# Side-chain recognition between a minibinder and a GAD-like domain

The starting design is an 83-residue minibinder with no reliably modelled resting place on its target, a GAD-like domain-containing protein from Roseobacteraceae. All structures and effects on binding described here are computational predictions, not measurements.

Target: MSGRSELPGAAEELAALIEARGPLEMRAPVTAAEITLHEGRVAPILLDLWEDHGVGDLADGGLRLCVPGELRSAVDKLFSGDPDFSLPEERRVDVHAFAHTAFGNLFLWSERHWLIYVDVVQGLVEAPFLHRPESRRQPDRVALDWGLAAEGPLLDMVDSGGQPMLERAQEAFDPLPRMVIYAPGAAASAEPIPDFEDLYAAHYPEWLEERAASKVWYLSDMATRRFNIREIGAAA

Starting design: MLSPEVIVYVQQLINKIRFWARILGLEVDDIFDNADVEVEESDDGDYYIFTFKNKDTGKTEEIYIENNGQFDFILDFLEEYFR

Computed backbone of the complex, before any changes:
Amino acid sequence: MSGRSELPGAAEELAALIEARGPLEMRAPVTAAEITLHEGRVAPILLDLWEDHGVGDLADGGLRLCVPGELRSAVDKLFSGDPDFSLPEERRVDVHAFAHTAFGNLFLWSERHWLIYVDVVQGLVEAPFLHRPESRRQPDRVALDWGLAAEGPLLDMVDSGGQPMLERAQEAFDPLPRMVIYAPGAAASAEPIPDFEDLYAAHYPEWLEERAASKVWYLSDMATRRFNIREIGAAA
Amino acid sequence: MLSPEVIVYVQQLINKIRFWARILGLEVDDIFDNADVEVEESDDGDYYIFTFKNKDTGKTEEIYIENNGQFDFILDFLEEYFR
């Protein structure tokens, strides 16, 4: 068992979380190269996850664990040049995807700001710790409680009629292969709330990269009711 | 009355507000449940202000949405509401 996390009992807690929320369906191993590349760049418990368990599905397919490399191009495009989410002198984006929902909402780890969430329908980037360094006490606690144990409104999506879609989509579609999502159709790009009938299975990395290029993304701080703080990307 | 699409959108924003506040250990009460919703434009026109008044408690809460095109269906509703 890997021991990068300094959180007491971390290995046992991680295993218990996977047992309770899993097992990791469609489990895939993570390469040593991927793990080494991300040392010092993500919460240590995520490295322990990748080494000891790999990636796969939690929460009955509602939360799909992935490695940053699987979404690197899309994430780089989304955050390119942003002063809070990239390091211009190193010519890289310092935000790393580690999970996504069945509908393509995204969980990332910022090297500087820890947990990041992206709502791909509304185009919002939520960064609860960006302006609250005093709340960044233990990164593995955050990754466990608010990343890997995420539930409720972050995992499901509601259609234009106000009805949850996850179970309905699972009944209507074949099981999703890795890196595939229930994506809204083309008409949904004109509306912030998708219709269930417009969902289709899409290969997520290419889908996200196209939206990263074509959509305007906004920084939000929903805890203080601010949704459009600024555009994500290079300063004008 | 607001259109059903605007109501659903605002309800989803409220649910996200509650979730992210909980991450930070902040309390958000049930003010949005069973609430009357009113909309007004800010004095400078840069924002639309949604005011929720809980029918049971009378407490109010406000949400600000920038007038910047990101929420086009909200803009269509607000133009009709404020005409």
């Amino acid at each position: 068992m890997s021991g990068r996390s300094e959180l007491p009992g971390a290995a046992e807690e991680l295993a218990a979380l996977i047992e309770a929320r899993g097992p990791l369906e469609m489990r895939a191993p993570v390469t040593a190269a991927e793990i080494t590349l991300h040392e010092g760049r993500v919460a240590p418990i995520l490295l322990d996850l990748w080494e000891d368990h790999g990636v796969g599905d939690l929460a009955d397919g509602g939360l799909r664990l992935c490695v940053p490399g699987e979404l690197r191009s899309a994430v780089d495009k989304l955050f390119s040049g942003d002063p809070d989410f990239s390091l211009p002198e190193e010519r890289r984006v310092d935000v790393h995807a580690f999970a996504h929902t069945a509908f393509g909402n995204l969980f990332l780890w910022s090297e500087r700001h820890w947990l990041i969430y992206v709502d791909v329908v509304q185009g919002l980037v939520e960064a609860p710790f960006l302006h609250r360094p005093e709340s960044r006490r233990q990164p593995d606690r955050v990754a466990l409680d608010w990343g890997l144990a995420a539930e409720g409104p972050l995992l499901d999506m509601v259609d234009s009629g106000g009805q949850p879609m996850l179970e309905r989509a699972q009944e209507a579609f074949d099981p999703l292969p890795r890196m595939v999502i229930y994506a809204p159709g083309a008409a949904a790009s004109a509306e912030p709330i998708p219709d269930f009938e417009d969902l289709y299975a899409a290969h997520y990395p290419e889908w996200l990269e196209e939206r990263a290029a074509s959509k305007v993304w906004y920084l939000s701080d929903m805890a203080t009711r601010r949704f459009n703080i600024r555009e994500i990307g290079a300063a004008a | 009355m607001l259109s059903p699409e605007v109501i659903v959108y605002v309800q989803q924003l409220i649910n996200k507000i509650r979730f992210w506040a909980r991450i930070l250990g902040l309390e958000v009460d049930d003010i949005f449940d069973n609430a009357d919703v009113e909309v007004e434009e800010s004095d400078d026109g840069d924002y639309y202000i949604f005011t929720f008044k809980n029918k049971d408690t009378g407490k109010t809460e406000e949400i600000y949405i920038e007038n910047n095109g990101q929420f086009d269906f909200i803009l269509d509703f607000l133009e009709e509401y404020f005409r």

Each variant is made from the template, the best design so far. Residues numbered above 100 belong to the target, and the others to the binder.

## 1. p.Glu66Gly

In the p.Glu66Gly variant, predicted recognition of the target is far better. The binder acquires a defined pose, with Gly66 of strand 3 hydrogen-bonding backbone to backbone with target Phe227. Removing the side chain may ease the strand's approach. This variant becomes the template.

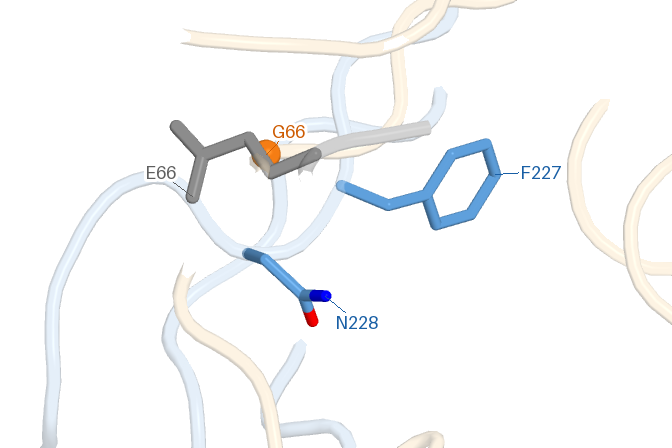
The p.Glu66Gly replacement beside target Phe227 and Asn228, with the old side chain gray, the new orange and target residues blue. Dashes in these pictures mark polar contacts in a single prediction; the description keeps to bonds found in a majority of the models.

## 2. p.Gln70Glu

The p.Gln70Glu variant, set against the template, is a stronger predicted binder. This helix 2 position loses most of its packing against target Tyr218, but binder Lys16 gains a salt bridge and Trp20 a hydrogen bond to target Glu126. The benefit may therefore be indirect. Glu70 is carried forward.

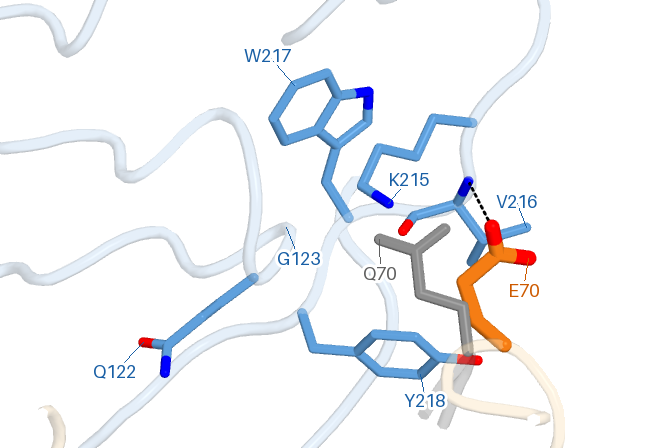
The p.Gln70Glu replacement with target Gln122, Lys215 and Tyr218.

## 3. p.Leu13Phe, p.Ile17Asn and p.Phe19Leu

As a variant of the template, this helix 1 combination is predicted to bind more weakly. Phe13 still meets target Phe227, Asn17 trades Arg225 for Met222, and Leu19 keeps Trp146 and Leu154 while adding Pro153. Placing polar asparagine among nonpolar groups may be costly, but no replacement is tested alone.

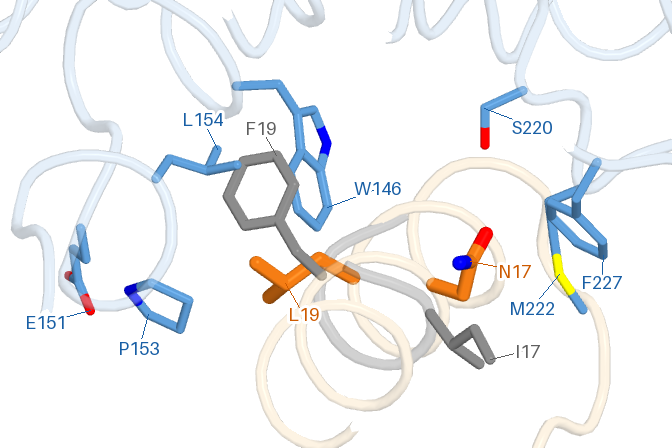
The p.Phe19Leu and p.Ile17Asn replacements with target Trp146, Leu154, Met222 and Phe227.

## 4. p.Gln12Ile

In the p.Gln12Ile variant, modelled recognition is poorer. Glutamine and isoleucine both pack from helix 1 against target Val158, so the contacts leave the decline unexplained.

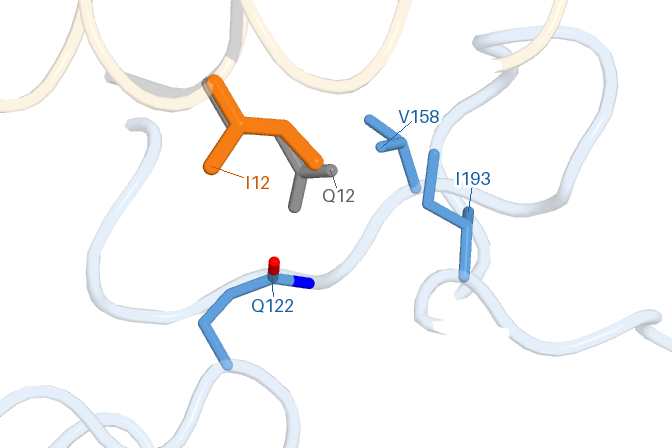
The p.Gln12Ile replacement with target Gln122, Val158 and Ile193.

## 5. p.Val8Ile, p.Arg22Glu and p.Phe77Tyr

This variant, set against the template, is expected to bind more strongly. In helix 1, the longer Ile8 adds target Gly161 to valine's contacts with Gly162 and Ile193, while Glu22 packs against Trp146 as arginine did. Position 77, in helix 2, has no lasting target contact either way. Fuller packing may help, though credit cannot be divided. All three replacements enter the template.

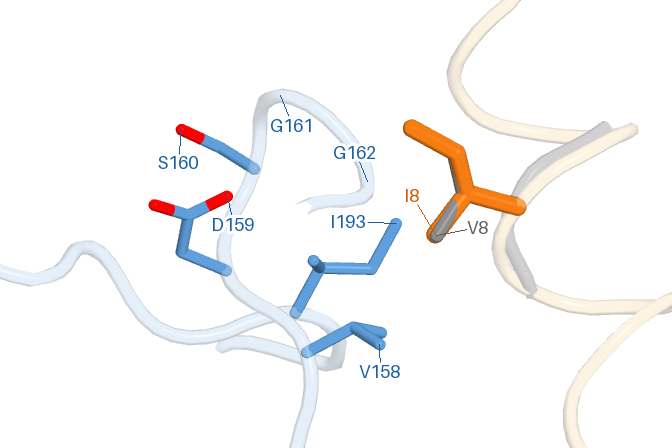
The p.Val8Ile replacement with target Gly161, Gly162 and Ile193.

## 6. p.Phe71Leu

As a variant of the template, p.Phe71Leu is about equally effective in predicted binding. Either side chain only grazes target Asn228 from helix 2, suggesting that the ring contributes little there. The template keeps Phe71.

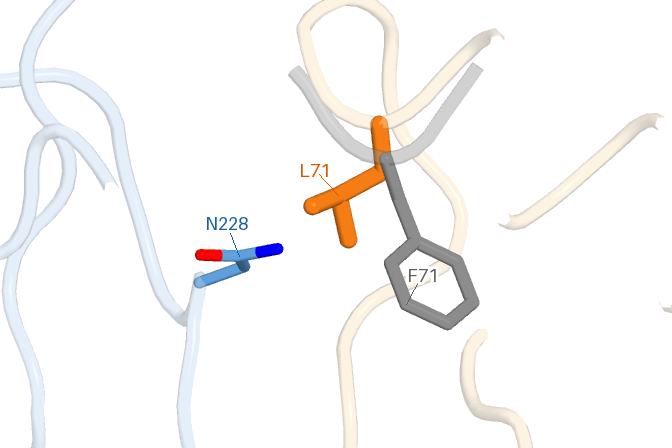
The p.Phe71Leu replacement beside target Asn228.

## 7. p.Asn15Gln, p.Ile23Met and p.Glu70Lys

In this variant, computed recognition is far poorer. In helix 1, Gln15 largely withdraws from target Pro153, and Met23 exchanges Val142 for Pro128. The template's Glu70 forms a salt bridge with target Lys215, whereas Lys70 instead hydrogen-bonds to Gln122 and Asn228. Charge reversal is a plausible cause, though it is not isolated.

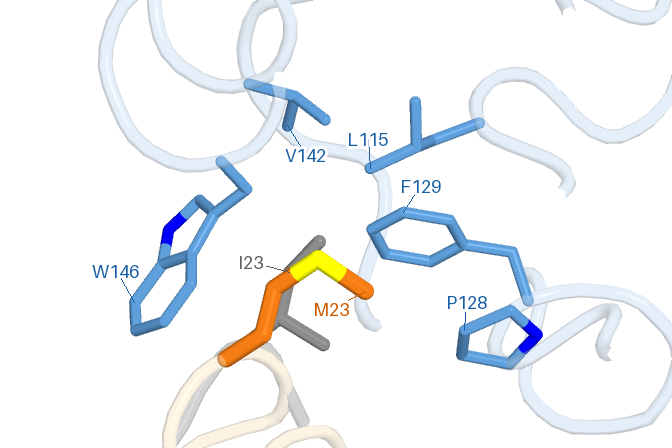
The p.Ile23Met replacement with target Pro128, Phe129, Val142 and Trp146.

## 8. p.Phe19Asp

The p.Phe19Asp variant, set against the template, is a far weaker predicted binder, lacking a dependable pose. Phe19 in helix 1 packs against target Trp146, Ala150 and Leu154. A small, charged carboxylate probably cannot cover this nonpolar patch and would be costly to strip of water.

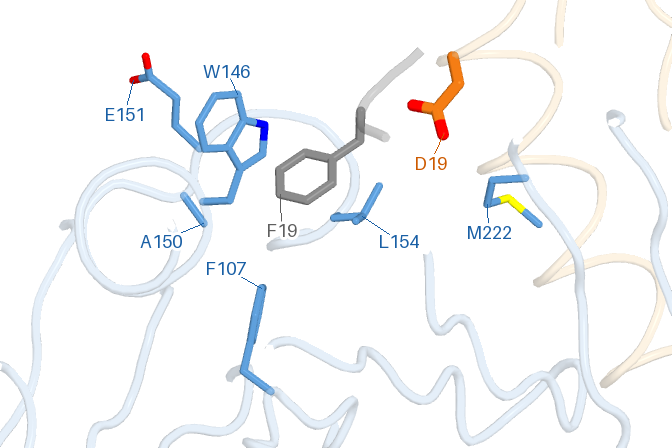
The p.Phe19Asp variant laid onto the template's pose, with target Trp146, Ala150 and Leu154.

## 9. p.Tyr9Ser

As a variant of the template, p.Tyr9Ser is predicted to bind far more weakly. Tyr9 in helix 1 packs against target Gln122 and Pro192, with a backbone hydrogen bond to Gln122. Serine holds no persistent contact, the pose shifts, and binder residues 8, 12 and 15 lose packing. The ring appears to anchor this end of the helix.

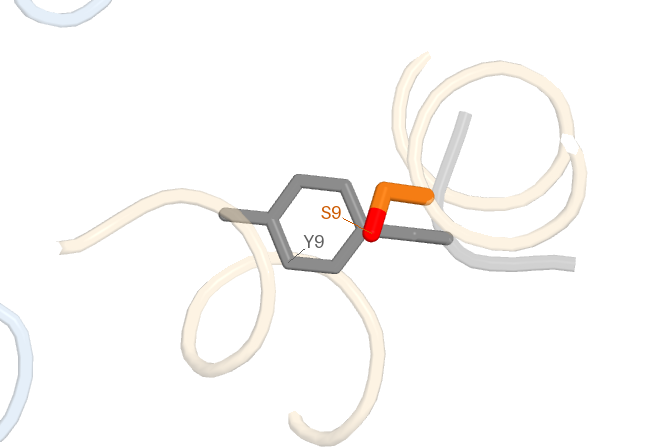
The p.Tyr9Ser replacement, with the old binder laid onto the new pose and no target residue near enough to draw.

## 10. p.Leu24Lys, p.Tyr64Arg and p.Glu70Asp

In this variant, predicted recognition is far poorer, and the pose becomes uncertain. Leu24 in helix 1 normally packs against target Pro128, Arg132 and Ala223. Tyr64 in strand 3 pairs its backbone with Arg225 and Phe227 and rests against Arg226. Both new positive charges could face target arginines, and the shorter Asp70 may miss Lys215. Any of these could contribute.

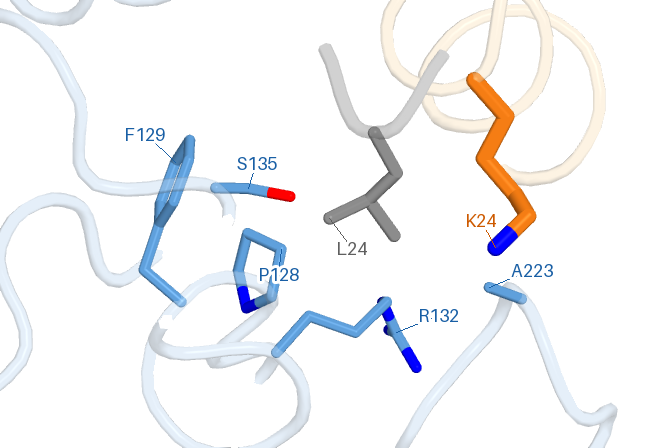
The p.Leu24Lys replacement with target Pro128, Arg132 and Ala223.

## 11. p.Phe19Ile

The p.Phe19Ile variant, set against the template, is a far weaker binder in the model. Isoleucine retains target Leu154 but loses Ala150 and Trp146, including the backbone hydrogen bond to the latter. Hydrophobicity alone seems insufficient without the ring's reach.

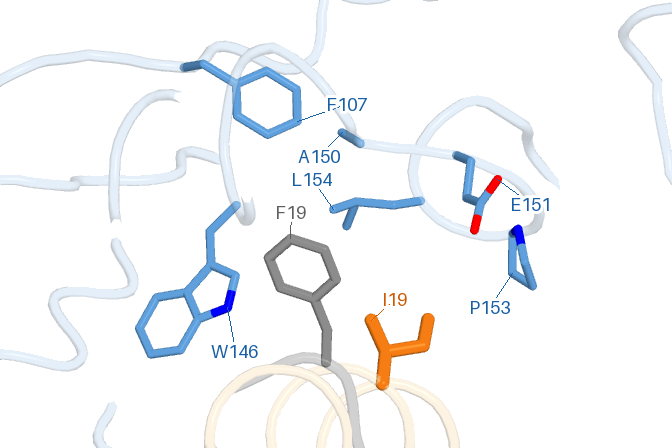
The p.Phe19Ile replacement with target Trp146, Ala150 and Leu154.

## 12. p.Glu22Arg, p.Gly66Glu and p.Glu70Gln

As a variant of the template, this triple reversion is expected to bind more weakly. Arg22 still packs against target Trp146, while Gln70 keeps Tyr218 but forfeits the Lys215 salt bridge. Glu66 preserves the backbone bond with Phe227 and gains a salt bridge to Arg226. Glutamate can thus be accommodated at 66, although the combination fares worse.

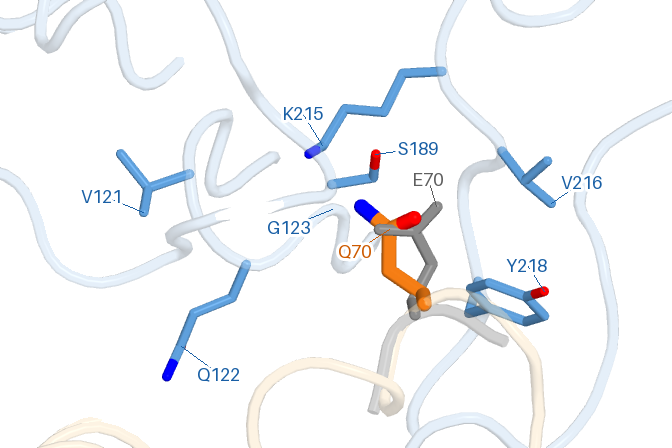
The p.Glu70Gln replacement with target Gln122, Lys215 and Tyr218.

## 13. p.Glu5Asp, p.Trp20Lys and p.Glu62Arg

In this variant, modelled recognition is far poorer, with no settled pose. Glu5 in helix 1 and Glu62 in strand 3 only brush the target. Trp20, in helix 1, packs against target Leu115, Tyr117, Pro128 and Met222 and hydrogen-bonds to Glu126. Losing its broad indole is the likeliest cause, although the other replacements may contribute.

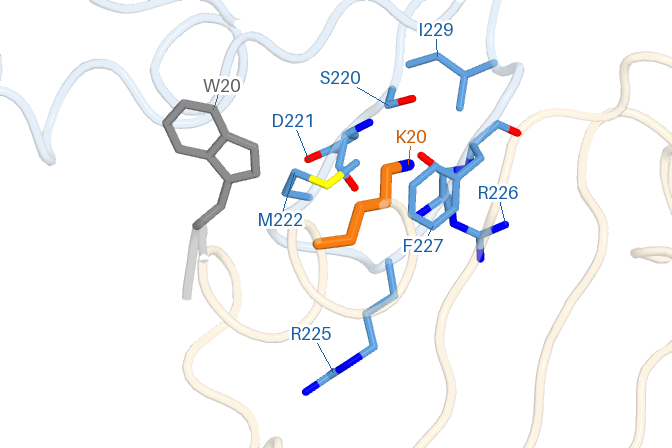
The p.Trp20Lys replacement, with the variant laid onto the template's pose, near target Met222, Arg225 and Phe227.

## 14. p.Tyr9Asn

The p.Tyr9Asn variant, set against the template, is a far weaker predicted binder. Asparagine touches target Ile193 instead of Gln122 and Pro192, and binder Lys16 loses contacts with Asp119, Gln122 and Glu126. As with serine, a small polar group seems unable to keep helix 1 properly seated.

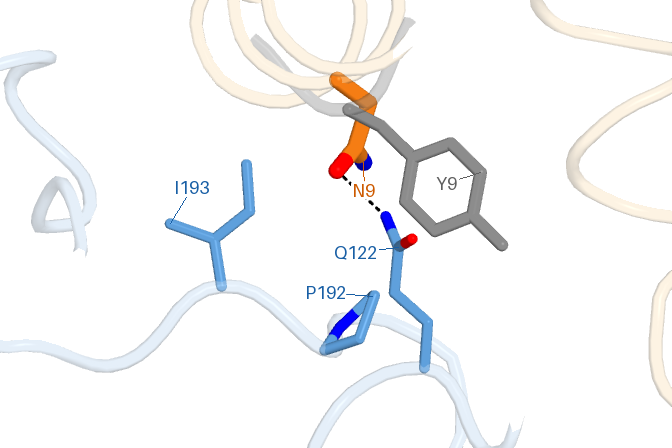
The p.Tyr9Asn replacement with target Gln122, Pro192 and Ile193.

## 15. p.Glu61Arg

As a variant of the template, p.Glu61Arg is computed to bind far more weakly and has no trustworthy pose. Glu61 in strand 3 forms a salt bridge with target Arg225. Arginine presumably turns that attraction into repulsion.

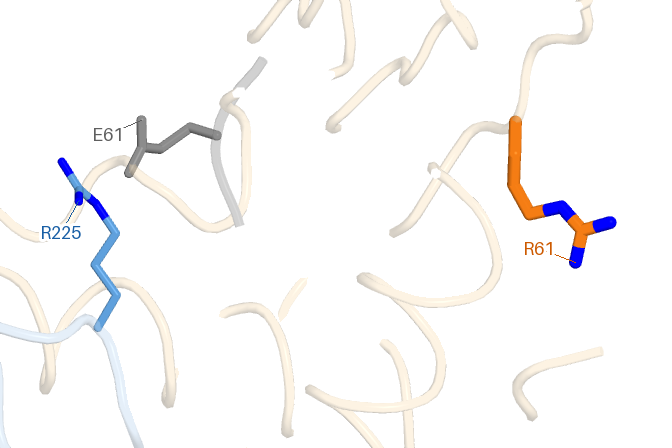
The p.Glu61Arg variant laid onto the template's pose, beside target Arg225.

## 16. p.Ile63Thr

In the p.Ile63Thr variant, predicted recognition is far poorer, and the binder cannot be placed reliably. Ile63 in strand 3 packs against target Phe227. Threonine keeps the branching that suits a strand but is smaller and polar, so the loss probably reflects reduced hydrophobic packing.

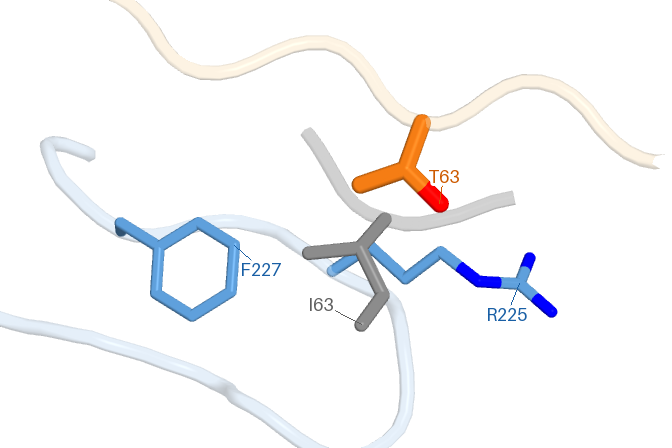
The p.Ile63Thr replacement with target Arg225 and Phe227.

## 17. p.Phe32Tyr

The p.Phe32Tyr variant, set against the template, is a stronger predicted binder. Phenylalanine in this loop scarcely reaches target Arg225, whereas tyrosine hydrogen-bonds to it, and binder Leu26 gains packing there too. The added hydroxyl appears to supply a polar partner while preserving the ring. Tyr32 joins the template.

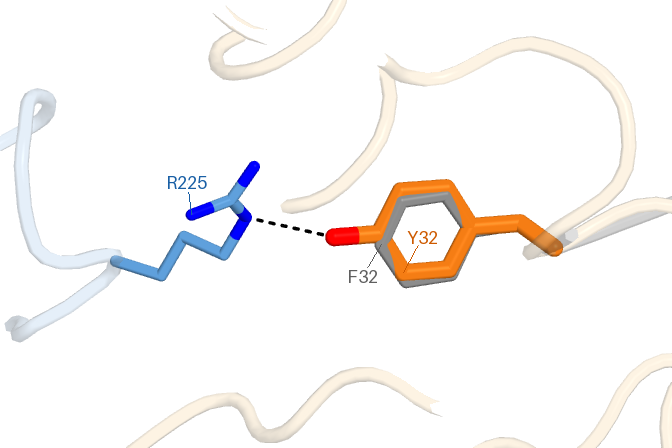
The p.Phe32Tyr replacement beside target Arg225.

## 18. p.Phe19Met

As a variant of the template, p.Phe19Met is expected to bind far more weakly. Like isoleucine, methionine keeps only target Leu154, and binder Trp20 also loses contact with Trp146. A flexible chain apparently cannot substitute for the flat aromatic face.

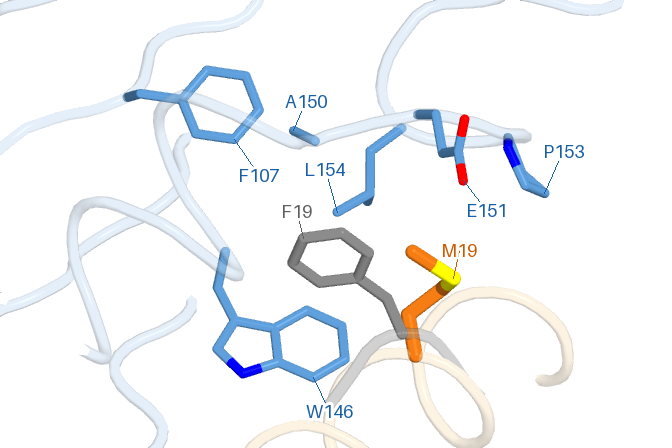
The p.Phe19Met replacement with target Trp146, Ala150 and Leu154.

## The resulting design

Variant 17 is the best overall, with a confidently modelled interface and far better predicted binding than the start. It carries p.Val8Ile, p.Arg22Glu, p.Phe32Tyr, p.Glu66Gly, p.Gln70Glu and p.Phe77Tyr.

Final design: MLSPEVIIYVQQLINKIRFWAEILGLEVDDIYDNADVEVEESDDGDYYIFTFKNKDTGKTEEIYIGNNGEFDFILDYLEEYFR

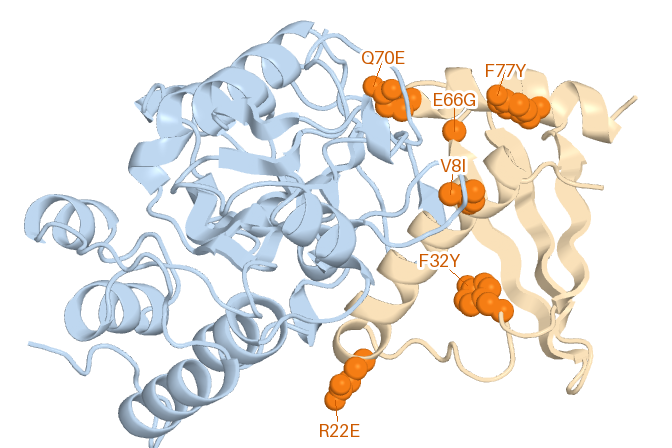
The final complex, with the target pale blue, the binder pale orange and side chains that differ from the start as orange spheres.

## What the target asks of a binder

The predictions favor a helix presenting aromatic side chains: Tyr9 against target Gln122 and Pro192, Phe19 across Trp146, Ala150 and Leu154, and, on less direct evidence, Trp20 against Leu115, Tyr117 and Pro128. Binder Lys16 complements the acidic Asp119 and Glu126.

They also favor a strand whose backbone pairs with target Arg225 and Phe227 through positions 64 and 66, with glycine at 66 and hydrophobic Ile63 against Phe227. Target Arg225 is best met by acidic Glu61 and hydrogen-bonding Tyr32. Glutamate is preferred at 70, although its Lys215 salt bridge is absent from the final model.

The changes to avoid, by these predictions, are small polar residues at 9, nonaromatic residues at 19, isoleucine at 12, positive charge at 61 and threonine at 63.